Designing a minibinder against a Nitrospirota response regulator

The target was a response regulator from Nitrospirota, possibly a single domain of the protein.

Target sequence: MKKILIADDEVPIRLLIHSTLESEEYHIIESENGPDTVAKCLEERPDLLILDLMMPGISGEEVCKKVRSDLRTKAIPIIILTGRGKLSENEAKSFDANVYLTKPFSPLELLDCVSKILTRKK

Starting binder sequence: DAKALMKFLLAKLRYAMKEGDGDIDGLYEEIKKFEKSADDDNVRRLAKIIIKLLDEIRELKKRGDEDDKEEIKTLFEQIAIILEEAIEIAEQ

Structure prediction before any mutation:
């Protein structure tokens, strides 16, 4: 069973992601702020982090940097969610993240991205 | 046909978004019927997601909290996007 951490401060977005990924194959953990997200990455060691850049407290950019700087968490795959027009393609590439999705996003596109990331190792 | 029904439901949803007082219970029942009869697995999955989002809207409206209006608006917008995706699948 793969563990997925969803980090977004908006209840409707977390509900959408949770509903999209509902499966016997996944265990969903939620966080609504940057510091809690970092703590849960360390405590839970998720197989995937879905991370919103616009959370209160430390930004998703800072969360991503913290996760990548710690040997215990640096290998966790990250899907970044960003608002339309929030990041240029060059800015998005500067984050060491695996996938970038623009809000509003397609549930089926998200599901496909998650599946591909979590099943790449046979 | 299923495509015509989905477009009707999208128009009904957009009216509810604009006026703030649409028939949420009616929309919920129509999506549940549609989910049970859908032939495409992806369309069924999208319908199930819509049902969960509509359930959340119903719960938020029951509480009547003014602070929930922005969340309700976001949920409606998400449902519209999901319905549009389902229509695109049916047109293929």
């Amino acid at each position: 069973m793969k563990k997925i951490l969803i980090a977004d401060d908006e209840v409707p977005i977390r509900l959408l992601i949770h509903s999209t990924l509902e499966s016997e194959e996944y265990h969903i953990i939620e966080s609504e702020n940057g510091p809690d997200t970092v703590a849960k990455c360390l405590e839970e060691r998720p197989d995937l982090l879905i991370l919103d850049l616009m959370m209160p407290g430390i930004s998703g950019e800072e969360v991503c940097k913290k996760v990548r700087s710690d040997l215990r968490t640096k290998a966790i795959p990250i899907i970044i969610l960003t608002g339309r027009g929030k990041l240029s393609e060059n800015e998005a590439k500067s984050f060491d993240a695996n996938v970038y999705l623009t809000k509003p996003f397609s549930p089926l596109e998200l599901l496909d991205c998650v599946s591909k990331i979590l099943t790449r190792k046979k | 046909d299923a495509k015509a029904l989905m477009k009707f439901l999208l128009a009904k949803l957009r009216y509810a978004m604009k006026e703030g007082d649409g028939d949420i219970d009616g929309l919920y029942e129509e999506i549940k019927k549609f989910e049970k009869s859908a032939d495409d697995d992806n369309v069924r999955r999208l319908a199930k997601i819509i049902i969960k989002l509509l359930d959340e809207i119903r719960e938020l409206k029951k509480r009547g909290d003014e602070d929930d209006k922005e969340e309700i608006k976001t949920l409606f917008e998400q449902i519209a996007i999901i319905l549009e995706e389902a229509i695109e699948i049916a047109e293929q």

All structures here were computed, and each reported effect rests on a model's rating of the interface, not on a measurement.

The first variant, E71D in the binder's fourth helix, was predicted to improve binding. Glutamate had rested against the target's P12, and aspartate did the same, keeping the negative charge on a shorter side chain. The contacts did not explain the gain, but this variant became the current lead.

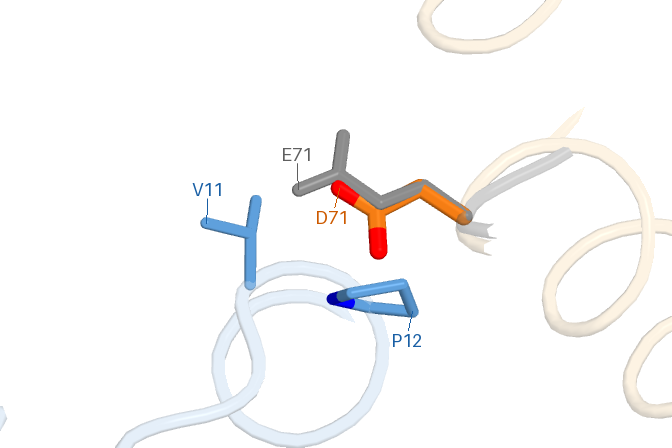
E71D near the target's V11 and P12, with the old side chain in gray, the new one in orange and target residues in blue. Only one of the repeated predictions is pictured each time, with dashes for its possible hydrogen bonds; the text follows the consensus of the predictions, so the two can differ.

I49T, in the third helix, was expected to give a weaker binder. Isoleucine had sat against the target's S19, T20 and P107, whereas threonine only grazed these and L16. The smaller, more polar side chain probably left this space poorly filled, and I49 stayed.

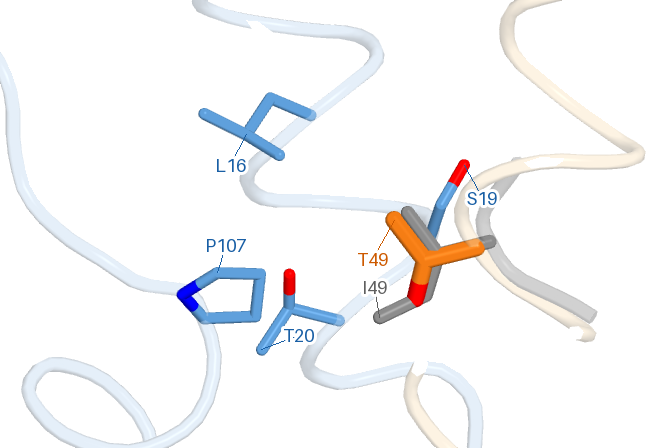
I49T with the target's L16, S19, T20 and P107.

With Q78F in the fourth helix, the modelled interaction was about as strong as before. Glutamine had touched the target's P12 and L16 and hydrogen-bonded to the P12 backbone. Phenylalanine gave up that bond but also reached I13 and P104. The trade may have evened out, and it was not kept.

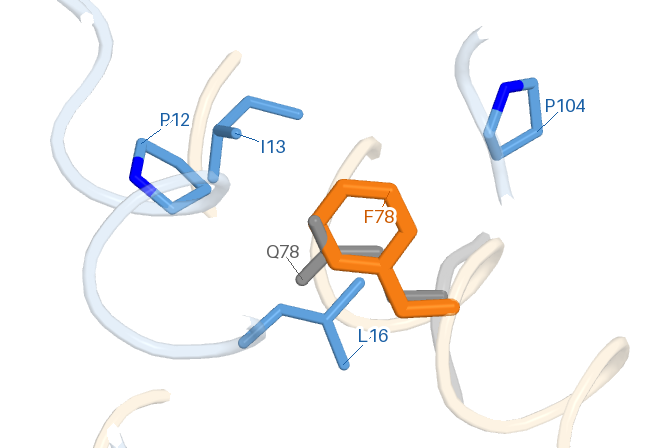
Q78F with the target's P12, I13, L16 and P104.

E85L, further along that helix, had little predicted effect. Leucine preserved glutamate's contact with the target's L108 but lost its hydrogen bond to S106. Either the bond was worth little or the nonpolar side chain made up for it. The current lead retained E85.

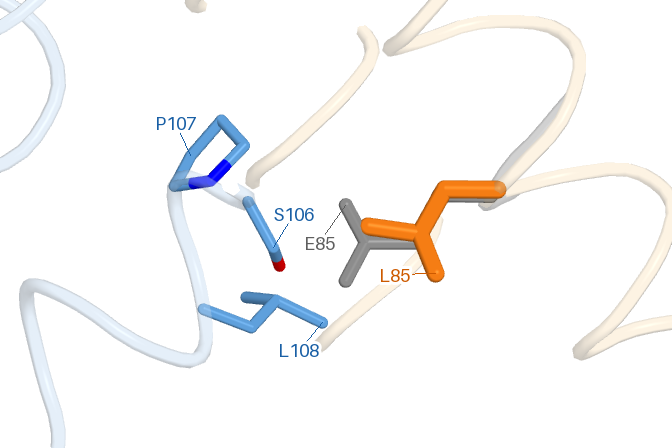
E85L with the target's S106, P107 and L108.

Replacing the binder's T74 with leucine, T74L, left predicted binding essentially unchanged. Threonine had touched the target's P12, and leucine extended to I13 as well. An added nonpolar contact here was apparently not enough to matter, so the replacement was set aside.

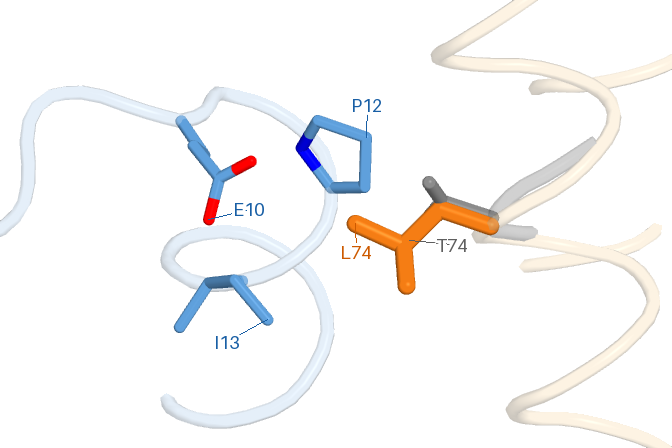
T74L with the target's E10, P12 and I13.

The combination of I49F, D71N and E85L was predicted to destabilize the complex severely. The model could no longer place the binder reliably, so there were no new contacts to interpret. E85L had been harmless alone, which pointed toward the other replacements. A ring at 49 might have crowded the target's S19, T20 and P107, but the loss of charge at 71 could also have contributed. None was carried forward.

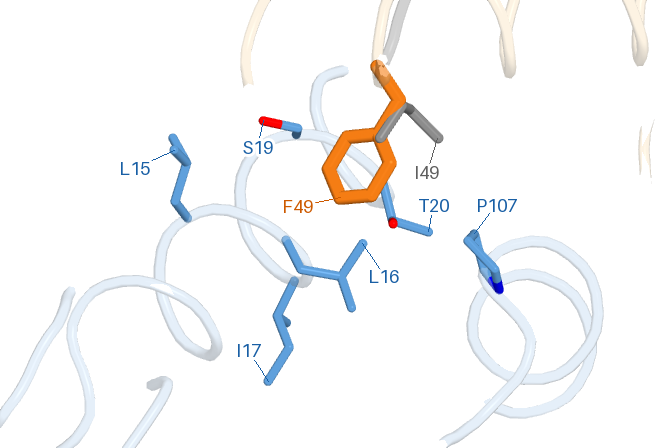
I49F, with the variant laid onto the earlier design's pose, near the target's L15, L16, I17, S19, T20 and P107.

L46A, in the third helix, was expected to make a far weaker binder. Leucine had lain against P107 and L108, a hydrophobic patch on the target, while alanine made no lasting contact. As a lone replacement, it gave good evidence that the leucine mattered, probably by shielding that patch from water. L46 remained.

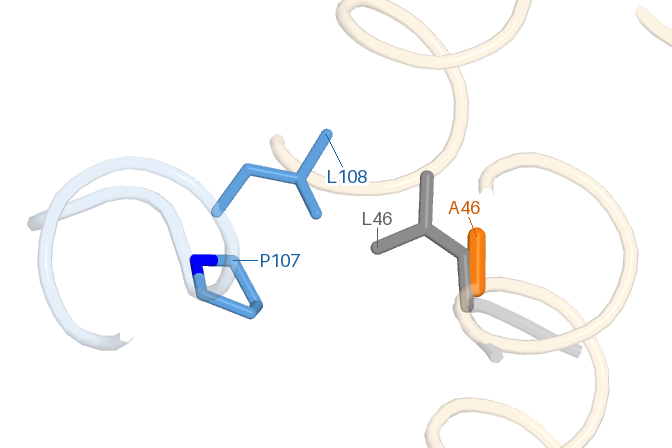
L46A with the target's P107 and L108.

Together, N42D, T74F and E85S had a negative predicted effect. D42 still met the target's L108, and F74 added I13 and L16 to the existing P12 contact. S85, however, lost both L108 and the hydrogen bond to S106, which it now only brushed. Elsewhere, the binder's K52 left S19, and its Q78 left P12 to hydrogen-bond with the backbone of the target's F105. The cost could not be assigned to any one replacement, and all were dropped.

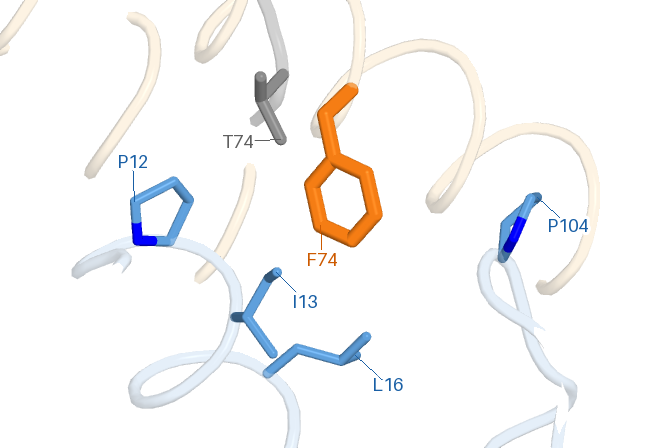
T74F with the target's P12, I13, L16 and P104.

Q78L was predicted to stabilize the complex. Leucine lost glutamine's hydrogen bond to the target's P12 backbone, held on to P12 and L16, and gained I13. Phenylalanine had covered these same nonpolar residues without benefit, so leucine's smaller, branched shape was plausibly the better fit. This variant became the current lead.

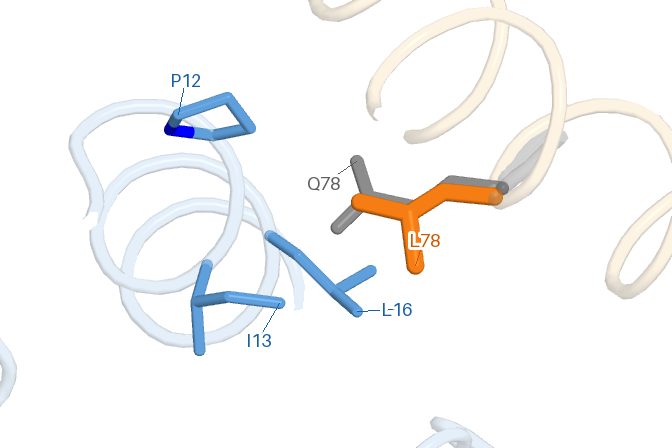
Q78L with the target's P12, I13 and L16.

With K3L, M6L and T74H, the modelled interaction got stronger. Positions 3 and 6, in the binder's first helix, had no persistent contact with the target before or after. H74 touched the target's P12 and I13, but so had leucine at this position, to no advantage. Histidine's polar ring may have suited the site, or the leucines may have helped through the binder's own fold. Their shares could not be separated, and all three entered the current lead.

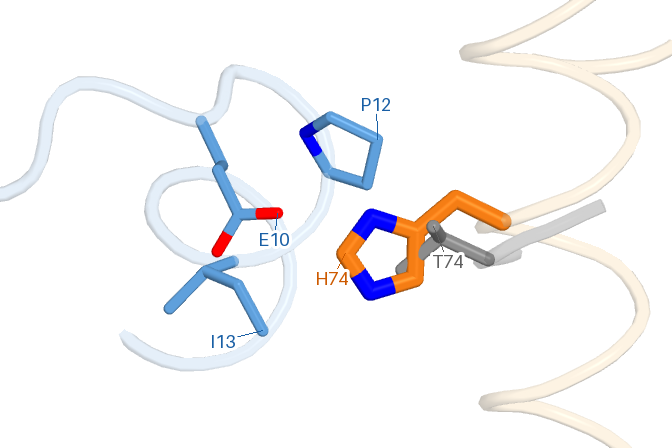
T74H with the target's E10, P12 and I13.

A variant carrying K52M, L53I and L75A was predicted to impair binding. M52 touched the target's S19 and E22 but could not form lysine's salt bridge with E22. I53 maintained the contacts with L15 and L16, while A75 scarcely reached P12, where leucine had sat. The lost charge pair and the thinner cover over P12 were both possible causes. The current lead stood.

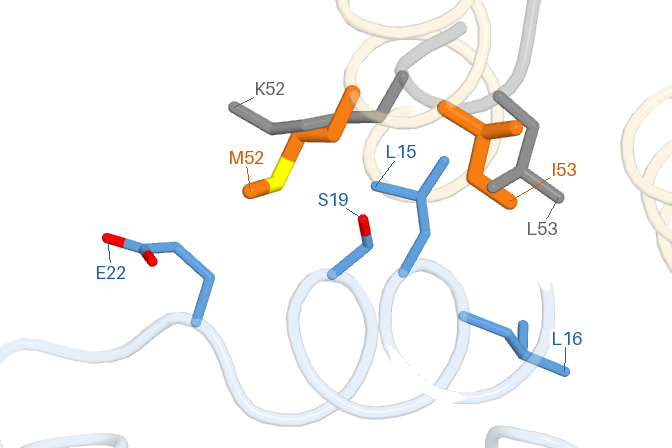
K52M and L53I with the target's L15, L16, S19 and E22.

For R45H, in the third helix, the predicted effect was neutral. Arginine had lain against the target's L111, and histidine instead hydrogen-bonded to the backbone of T20. The position seemed to accept either arrangement, and R45 was retained.

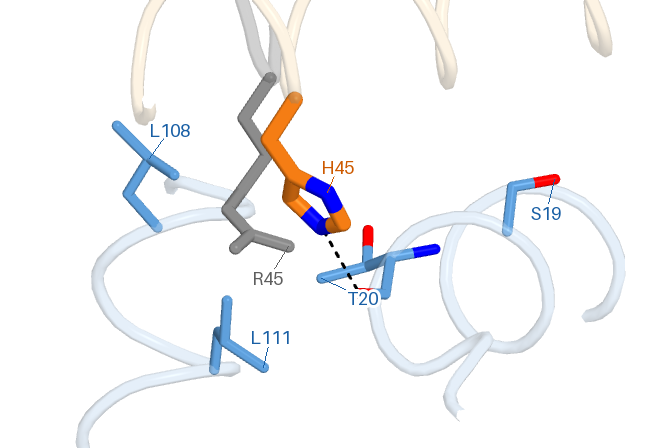
R45H with the target's S19, T20, L108 and L111.

E56G, in the same helix, was expected to bind about as well as the current lead. Glutamate had leaned on the target's L15, and glycine, having no side chain, left only a trace of that contact. This suggested that the contact contributed little. The replacement was not adopted.

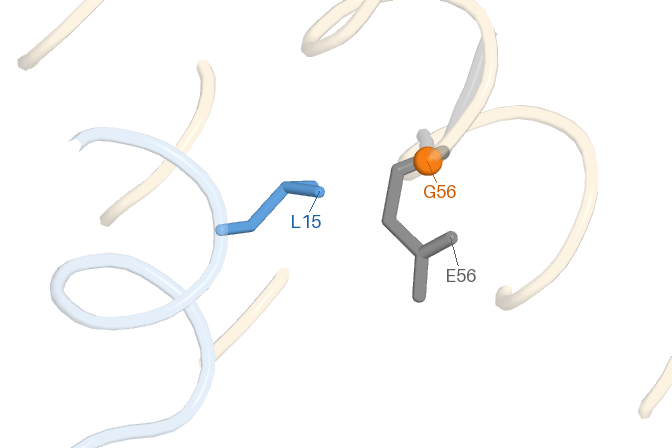
E56G with the target's L15.

Combining I49F, K52Q and L53F made the modelled interaction much weaker, and no dependable binding pose emerged. Glutamine removed the charge that had paired with the target's E22, and two rings replaced aliphatic side chains facing L15, L16, S19, T20 and P107. Crowding was a reasonable guess. I49F had now appeared in both variants that lost their pose, though never on its own. This set was discarded.

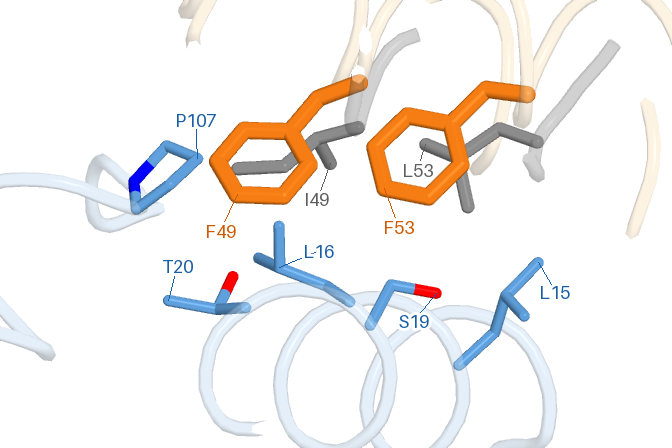
I49F and L53F with the target's L15, L16, S19, T20 and P107.

K48F, also in the third helix, made no appreciable difference to predicted binding. Lysine had not consistently touched the target, whereas phenylalanine met its E22. The binder's R45 gained hydrogen bonds to the backbone of T20 and E22, but its K52 lost the salt bridge to E22. Gains and losses may have cancelled, and K48 stayed.

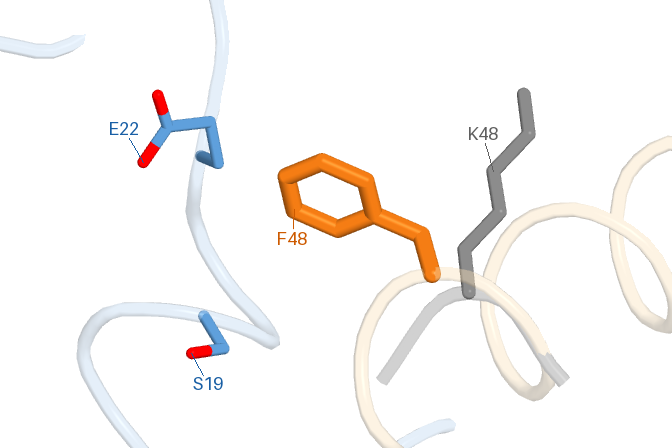
K48F with the target's S19 and E22.

L53R, D71N and I82F together were predicted to impair binding greatly, and the binder shifted on the target. R53 abandoned L15 and L16 for a hydrogen bond to S19 and a salt bridge to E22. N71 lost P12, and F82 spread from P107 onto L16 and S19. The binder's L46 came away from P107, I49 from T20 and K52 from S19, while K52, L78 and I81 made new contacts with E22, L15 and P107, respectively. The new interactions apparently could not make up for the disturbed hydrophobic packing, although no replacement could be singled out. The variant was not kept.

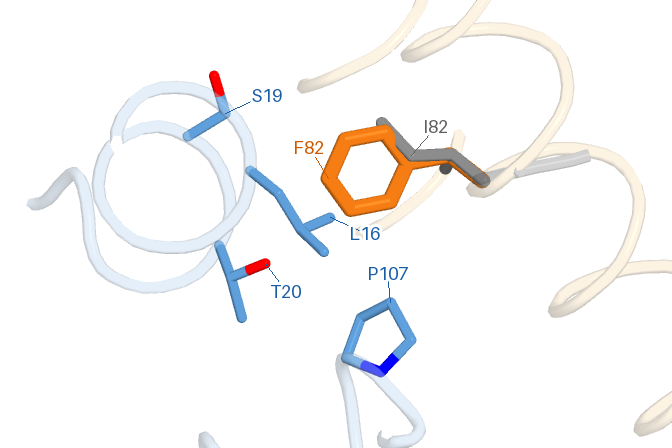
I82F, with the old binder laid onto the new pose, near the target's L16, S19, T20 and P107.

The best design overall carried K3L, M6L, E71D, T74H and Q78L. It was expected to be a far stronger binder than the starting design, and its interface was modelled with confidence.

Final binder sequence: DALALLKFLLAKLRYAMKEGDGDIDGLYEEIKKFEKSADDDNVRRLAKIIIKLLDEIRELKKRGDEDDKEDIKHLFELIAIILEEAIEIAEQ

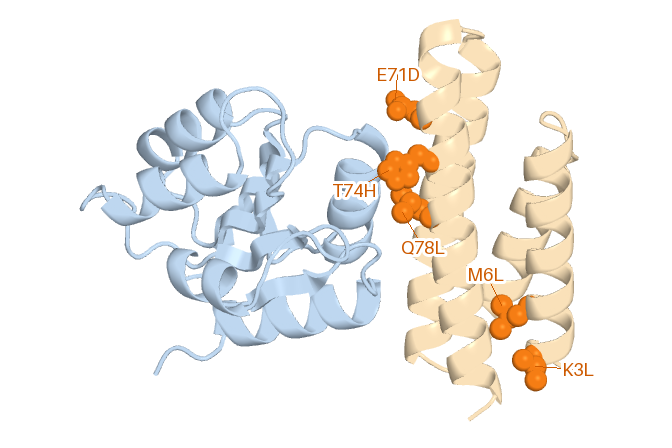
The final complex, with the target in pale blue, the binder in pale orange and side chains that differ from the start as orange spheres.

For this target, the predictions favored medium-sized aliphatic side chains on the binder's third and fourth helices. The clearest cases were L46 against the target's P107 and L108, I49 against S19, T20 and P107, and L78 against P12, I13 and L16. The binder's L53, L75 and I82 extended this nonpolar surface, and K52 supplied a salt bridge to the target's E22, though these four were only ever changed in combinations. Near the target's P12, aspartate was preferred to glutamate at binder position 71, and histidine at 74 was supported only alongside the two first-helix leucines. Binder positions 45, 48, 56 and 85 each tolerated a single replacement.

The predictions argued most directly against shrinking L46 or putting a small polar residue at 49. With less certainty, they also disfavored combinations that put aromatic rings at 49, 53 or 82, arginine at 53 or asparagine at 71. Reaching more target residues was often no help, and what the models seemed to favor was a close fit over the target's hydrophobic patches.